The target is a Por secretion system C-terminal sorting domain-containing protein from Chitinophaga sp. CF118.

Target sequence: MYRFDGSTGLSGAAKVVVSPNPASSTLVVSTAPTSGAAKKQAASDGWDIREVRLSDKMGNLLRKQLFPAGTSRATINVEGLKPDVYILQTGNGKTFDTQQVIIAR

Starting nanobody, numbered sequentially along the chain: QVQLQESGGGLVQAGGSLRLSCAASGSTSGIFLMGWYRQAPGKEREQVAGILSSGSTNYADSVKGRFTISRDNDTVYLQMNSLKPEDTAVYYCAALALVRGRGYENVRYWGQGTQVTVSS

Modelled complex:
């Protein structure tokens, strides 16, 4: 029995780090480091960033950006969005990681 | 498909409390946001409170400090304290899910609604 977890159920672990949060003009989405692996693209993890979506708290899609295979660091422009809570969805082509992000200025 | 069943609405005097429940069933694994919306007669539906799968919460300014959203598995609750006549509305549970189609899409599901009436 799957739980409410923001994913397809079987692969719901968080895979990305978002910074800054709060953000003012840009968000940087990075693959989460494994123990000691840190800065190199984590091919051994098999998780890369293919897509980033940003929605408002009502679920309306505001930004969608695709990235090349192997992307480990993605930058998203959030200028023009009012200060509020937003929903960030980062996809690897198979599953999504979902996080709340704050835009503040 | 996701089904949402609300309960807990009713008539209450101003200053009183109610607790709404929303049970989600069906294909719930893709749900990333559940929340409560309300619609008073002649007005647009507005967001009241939301909770992400991570546990993060958010509230409309008009209910901050009075309402608390919480979650237990696939059931979401709205504790409504210090109720005012202005809170009178039909309250809807909603869920947002990622659903596979030609790509992944955000799909919104609604419950049938439960009436909350606050008398002065």
């Amino acid at each position: 029995m799957y739980r409410f977890d923001g994913s397809t159920g079987l692969s719901g672990a968080a895979k990305v780090v978002v910074s800054p949060n709060p953000a003012s003009s840009t968000l940087v989405v990075s693959t989460a480091p494994t123990s000691g692996a840190a800065k190199k693209q984590a091919a051994s993890d098999g998780w890369d960033i293919r897509e980033v979506r940003l929605s408002d708290k009502m679920g309306n899609l505001l930004r969608k950006q695709l990235f090349p295979a192997g992307t480990s660091r993605a930058t998203i422009n959030v200028e023009g969005l009012k200060p509020d809570v937003y929903i960030l969805q980062t996809g690897n082509g198979k599953t999504f990681d979902t996080q709340q992000v704050i835009i503040a200025r | 498909q996701v089904q949402l069943q609300e309960s807990g609405g009713g008539l209450v005097q101003a200053g009183g409390s109610l607790r709404l429940s929303c049970a989600a069933s069906g294909s719930t694994s893709g749900i990333f946001l559940m929340g409560w919306y309300r619609q008073a007669p002649g007005k647009e539906r507005e967001q009241v409170a939301g909770i992400l799968s991570s546990g993060s919460t958010n509230y409309a300014d008009s209910v901050k400090g009075r309402f608390t959203i919480s979650r237990d598995n696939d059931t979401v609750y709205l504790q409504m304290n210090s109720l005012k006549p202005e809170d009178t509305a039909v309250y809807y549970c909603a869920a947002l899910a990622l659903v596979r189609g030609r790509g992944y899409e955000n799909v919104r599901y609604w419950g049938q609604g439960t009436q909350v009436t606050v008398s002065s």

Nothing was tested in the laboratory, so all structures and effects on binding described here are computed predictions.

## Round 1: Position 56

The first change was S to T at position 56, in the binder's CDR2, where serine lay against target Q100. It was predicted to be neutral, and the starting design remained the parent, the design on which further changes were made. Threonine kept the contact and added a hydrogen bond to Q100. Among other shifts, binder S54 also bonded to Q100 while binder L52 lost touch with it, so gains and losses may have offset each other.

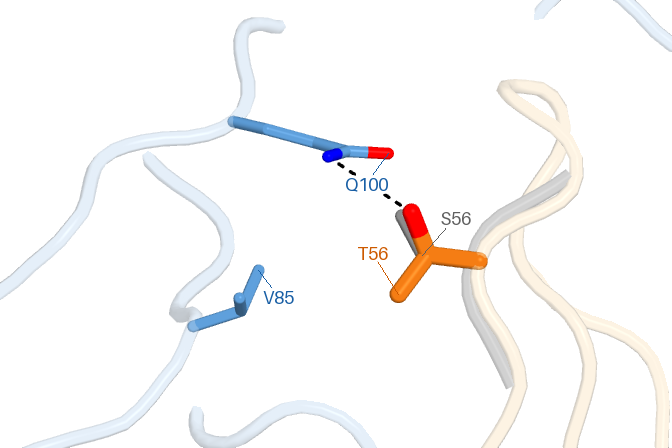
S to T at position 56 near target V85 and Q100, with the old binder laid onto the new pose, the old side chain gray, the new one orange and target residues blue. Each close-up shows one of several predicted models, with close polar atoms joined by dashes; the text counts only contacts that most of the models share.

## Round 2: Position 32

In CDR1, F to S at position 32 replaced a ring that rested on target I87, Q89 and T98. The variant ranked worse and was dropped. It could not be placed reliably on the target, so its contacts were unknown. Serine was probably too small and polar to cover this stretch of strand surface.

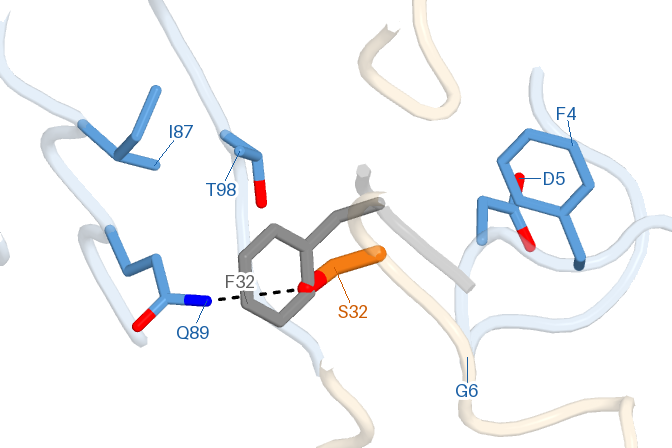
F to S at position 32, with target F4, I87, Q89 and T98.

## Round 3: Position 32

The same ring, lying over target I87, Q89 and T98, was exchanged again with F to N at position 32. This came out behind in the prediction and was discarded. The binding arrangement was again uncertain. Asparagine is larger than serine, but its polar amide was presumably no substitute for a broad nonpolar face.

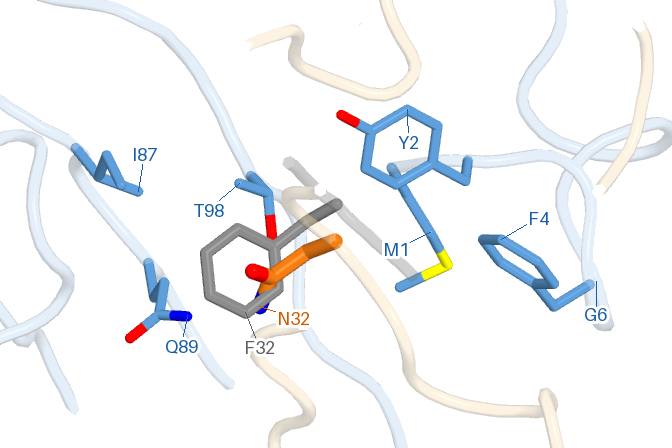
F to N at position 32, with target F4, I87, Q89 and T98.

## Round 4: Position 53

S to T at position 53 altered a CDR2 residue that touched target F4 and D5 and hydrogen-bonded to the D5 backbone. The ranking hardly moved, and the parent stayed. Threonine kept only the contact with F4, suggesting that the link to D5 contributed little.

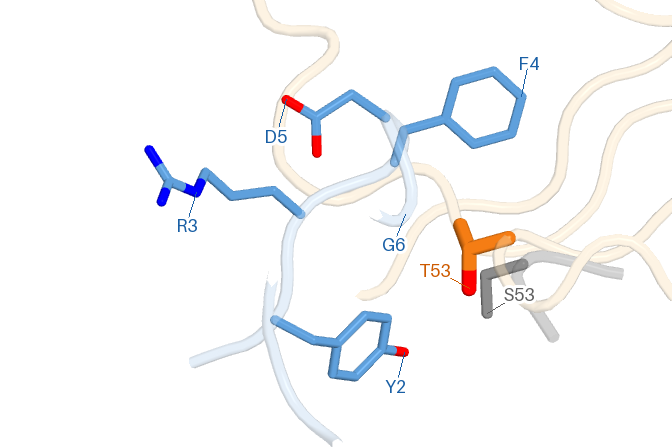
S to T at position 53, with target R3, F4 and D5.

## Round 5: Position 104

Y to F at position 104 removed a hydroxyl in CDR3. The tyrosine had nestled against target T8, K94 and F96 and bonded to the K94 backbone, while its own backbone bonded to target R53. The change was predicted to be neutral and was not kept. Phenylalanine preserved everything except the bond to K94, so the hydroxyl appeared dispensable.

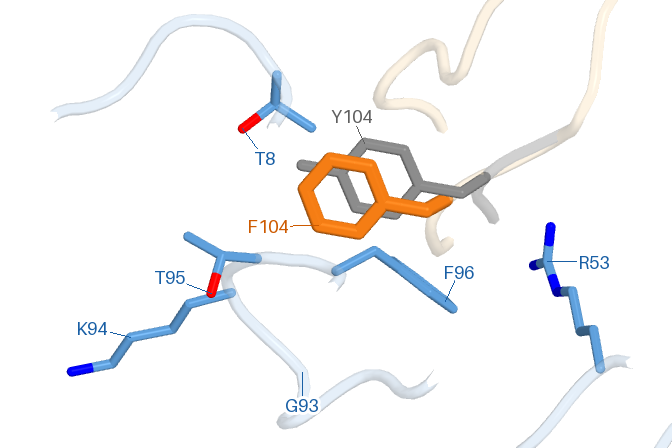
Y to F at position 104, with target T8, R53, K94 and F96.

## Round 6: Positions 30 and 51

This round combined G to R at position 30 with I to P at position 51. The CDR1 glycine had only grazed target G6 and S7, and the CDR2 isoleucine had only grazed target F4. The pair ranked worse and was set aside. No dependable model of the complex emerged. Proline can disrupt a strand, and arginine adds bulk and charge where glycine allowed flexibility, so either could have been responsible.

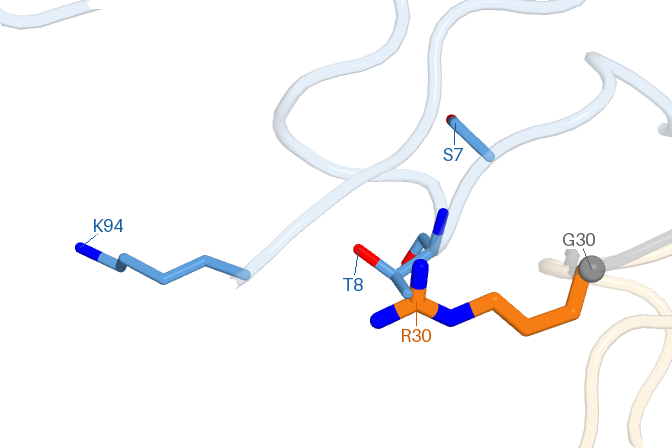
G to R at position 30 near target S7, T8 and K94, with the variant laid onto the earlier design's pose.

## Round 7: Positions 32 and 104

F to H at position 32 came with Y to W at position 104. The old rings had met target I87, Q89 and T98, and target T8, R53, K94 and F96, respectively. The variant came out behind in the prediction, leaving the parent in place. Its position on the target was unresolved. Histidine's polarity fitted the pattern of earlier losses at position 32, but the larger tryptophan might also have contributed.

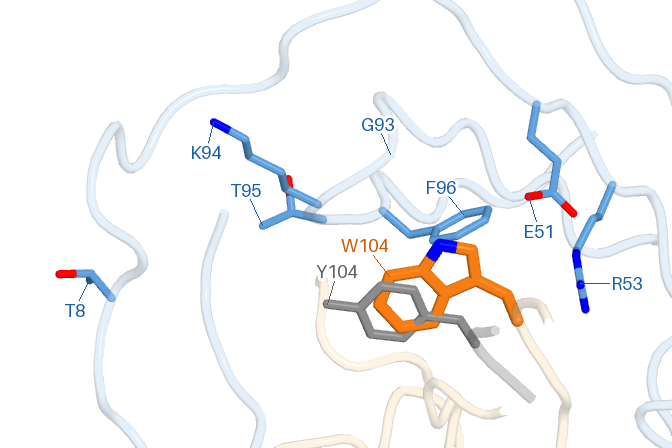
Y to W at position 104, with target T8, R53, K94 and F96.

## Round 8: Position 31

I to M at position 31 changed a CDR1 residue that leaned on target F4 and shared a backbone-to-backbone hydrogen bond with target G6. It ranked level with the parent and was not adopted. Methionine retained the F4 contact without the backbone bond. Either hydrophobic side chain seemed adequate here.

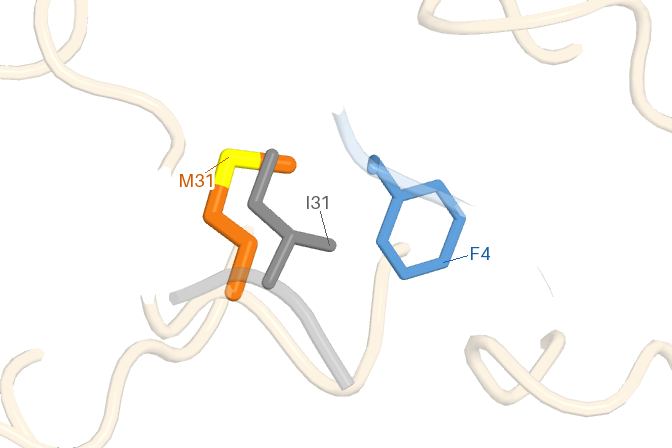
I to M at position 31, beside target F4.

## Round 9: Position 100

R to G at position 100 removed a CDR3 side chain that had no persistent contact with the target. The predicted effect was neutral, so the arginine stayed. Glycine made no lasting contact either. Elsewhere, binder Y37 bonded to the backbone of target M58 and binder N58 met target K57, without evident benefit. Position 100 probably lay outside the working interface.

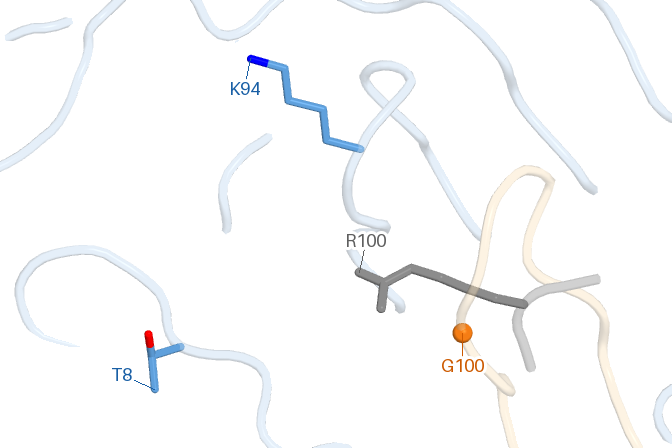
R to G at position 100, with target T8 and K94.

## Round 10: Positions 30 and 56

G to S at position 30 was paired with S to T at position 56. The glycine had skimmed target G6 and S7, and the serine had touched target Q100. Together they came out even in the prediction, and neither was kept. Binder S30 found no stable partner, T56 stayed against Q100, and binder F32 lost contact with target Q89. Glycine was evidently not essential at position 30.

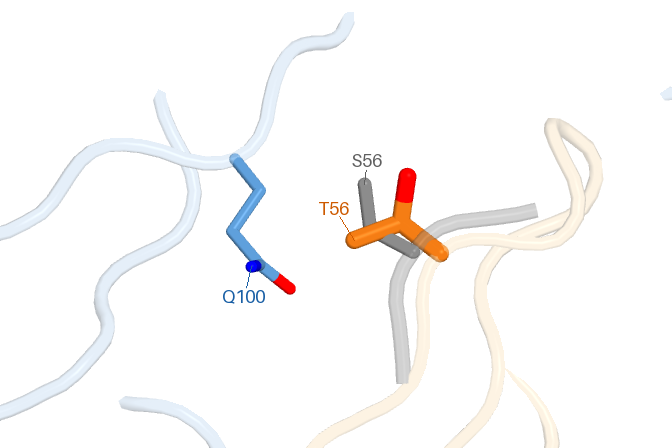
S to T at position 56, beside target Q100.

## Round 11: Positions 32 and 52

F to L at position 32 was made together with L to G at position 52. The ring had covered target I87, Q89 and T98, and the CDR2 leucine had touched target Q100. The combination was predicted to be deleterious and was rejected. Its contacts could not be assigned with confidence. Both changes removed nonpolar surface, a plausible cause, but the pairing left open whether leucine alone could serve at position 32.

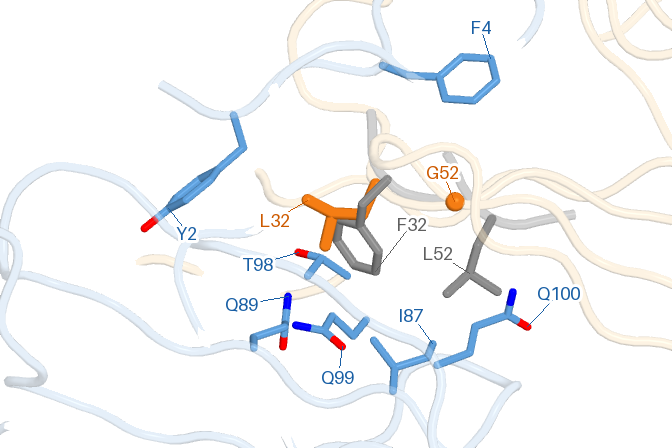
F to L at position 32 and L to G at position 52, with target I87, Q89, T98 and Q100.

## Round 12: Position 29

S to L at position 29 replaced a CDR1 residue that merely brushed target R3, D5, G6 and S7. The variant ranked far better and became the parent.

Leucine settled against target Y2, and contacts shifted well beyond it. Binder Y37 bonded to the backbone of target K57, while binder N58 reached target V85 and bonded to Q100. Binder F32 left target T98, and the bonds from binder Y104 to target K94 and from binder N106 to target Q89 disappeared. A nonpolar side chain likely suited the aromatic Y2, although the wider rearrangement could also have produced the gain.

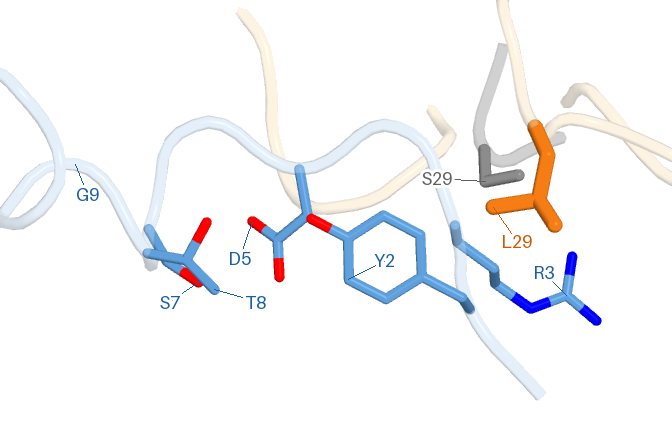
S to L at position 29, with target Y2, R3, D5 and S7.

## Round 13: Position 108

R to Y at position 108 altered a CDR3 residue that hydrogen-bonded to target N60 and to the backbone of target M58. The change was predicted to be strongly deleterious, and the parent was retained. No trustworthy binding geometry was found. Arginine offers several hydrogen-bond donors on a flexible arm, and a rigid tyrosine probably could not reproduce its hold on this loop.

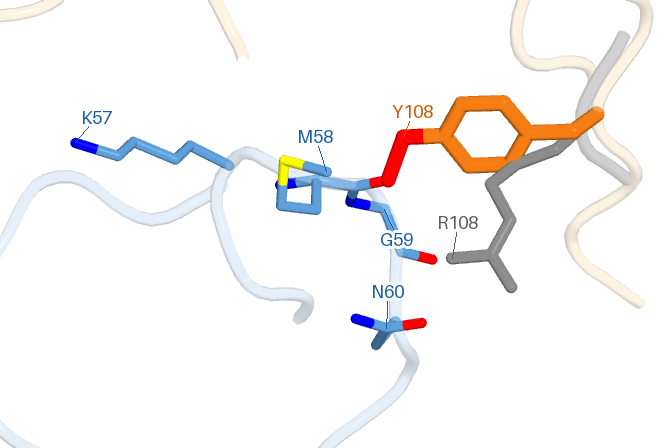
R to Y at position 108, with target K57, M58, G59 and N60.

## Round 14: Position 58

N to F at position 58 replaced a CDR2 amide that touched target V85 and bonded to target Q100. The variant came out ahead in the prediction and was carried forward. The ring gave up that bond and lay against target K57 and V85. Binder Q47 took over from Y37 in bonding to the K57 backbone. Covering valine and the hydrocarbon stem of lysine was probably worth more than the lost polar contact.

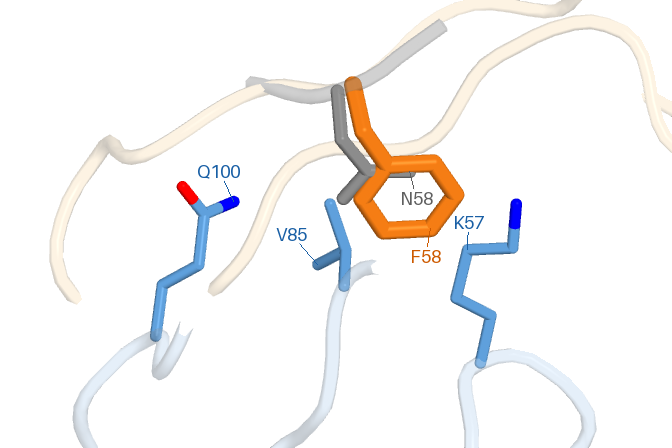
N to F at position 58, with target K57, V85 and Q100.

## Round 15: Positions 30 and 52

G to I at position 30 accompanied L to H at position 52. In this parent the glycine had no regular target partner, while the leucine rested on target I87 and Q100. The pair ranked far worse and was abandoned. The model left its placement in doubt. Histidine may have been too polar beside I87, or branched isoleucine may have strained CDR1, and the two effects could not be separated.

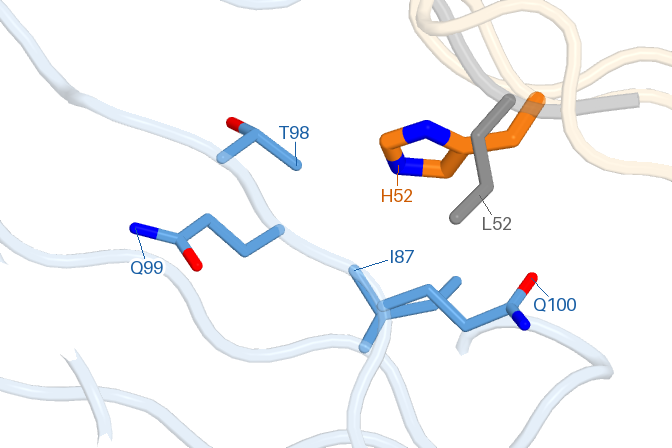
L to H at position 52, with target I87, T98 and Q100.

## Round 16: Positions 34 and 96

M to S at position 34, in CDR1, was combined with L to V at position 96, in CDR3. Methionine had touched target F4, and leucine had touched target G59. The pair was predicted to be beneficial, and both changes were kept.

Binder V96 stayed against G59, while S34 had no lasting contact. Binder L33 gained target M58 and I87, and binder N106 bonded to target R53. Meanwhile binder S53 left F4, and binder T57 lost a backbone bond to target Q100. Smaller side chains may have let the binder settle differently on the strands, but neither change could be credited alone.

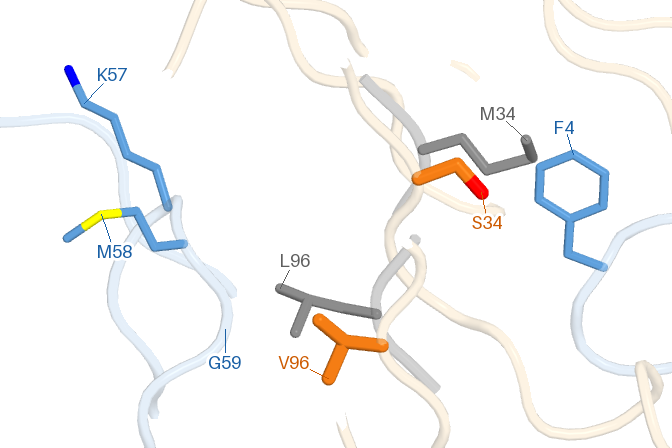
L to V at position 96 and M to S at position 34, with target F4, K57, M58 and G59.

## The resulting design

The best design came from round 16 and carried L29, S34, F58 and V96. It ranked far better than the start, with a confidently predicted interface.

Final sequence: QVQLQESGGGLVQAGGSLRLSCAASGSTLGIFLSGWYRQAPGKEREQVAGILSSGSTFYADSVKGRFTISRDNDTVYLQMNSLKPEDTAVYYCAAVALVRGRGYENVRYWGQGTQVTVSS

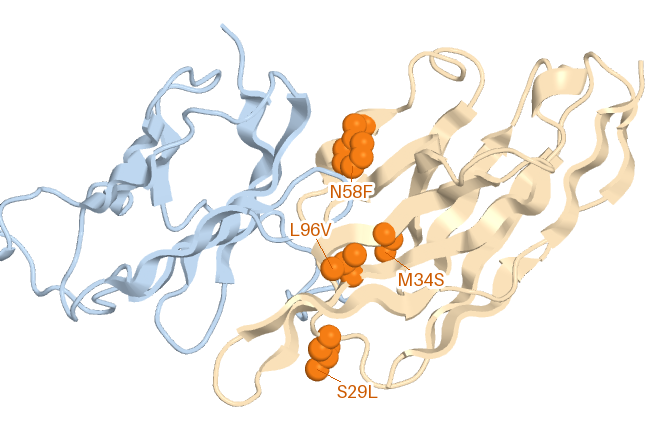
The whole final complex, with the target pale blue, the binder pale orange and the side chains that differ from the start as orange spheres.

## What the target wants from a binder

The predictions favor nonpolar cover for the target's strands and the adjoining loop. Binder F32, L33 and L52 converged on target I87, binder F58 covered target K57 and V85, and binder L33 and Y37 met target M58. Binder L98 and Y104 lay against target F96, and phenylalanine served equally well at position 104.

They also favor hydrogen-bonding side chains along the target loop from K57 to N60. Binder R108 held M58 and N60, Q47 bonded to the K57 backbone, and N106 bonded to the G59 backbone and to nearby R53 and S55. Of these binder residues, only R108 was probed directly.

Leucine was strongly favored over serine at position 29, although its contact with target Y2 was not a feature of the final interface. Neither were the early contacts with target F4. The smaller S34 and V96 were supported as a pair, while conservative changes at positions 31, 53 and 56 made little difference.

The predictions argue against small or polar residues at position 32 and against tyrosine in place of R108. More tentatively, since the evidence came from paired changes, they discourage bulky residues at position 30, proline at position 51 and replacing L52 with glycine or histidine.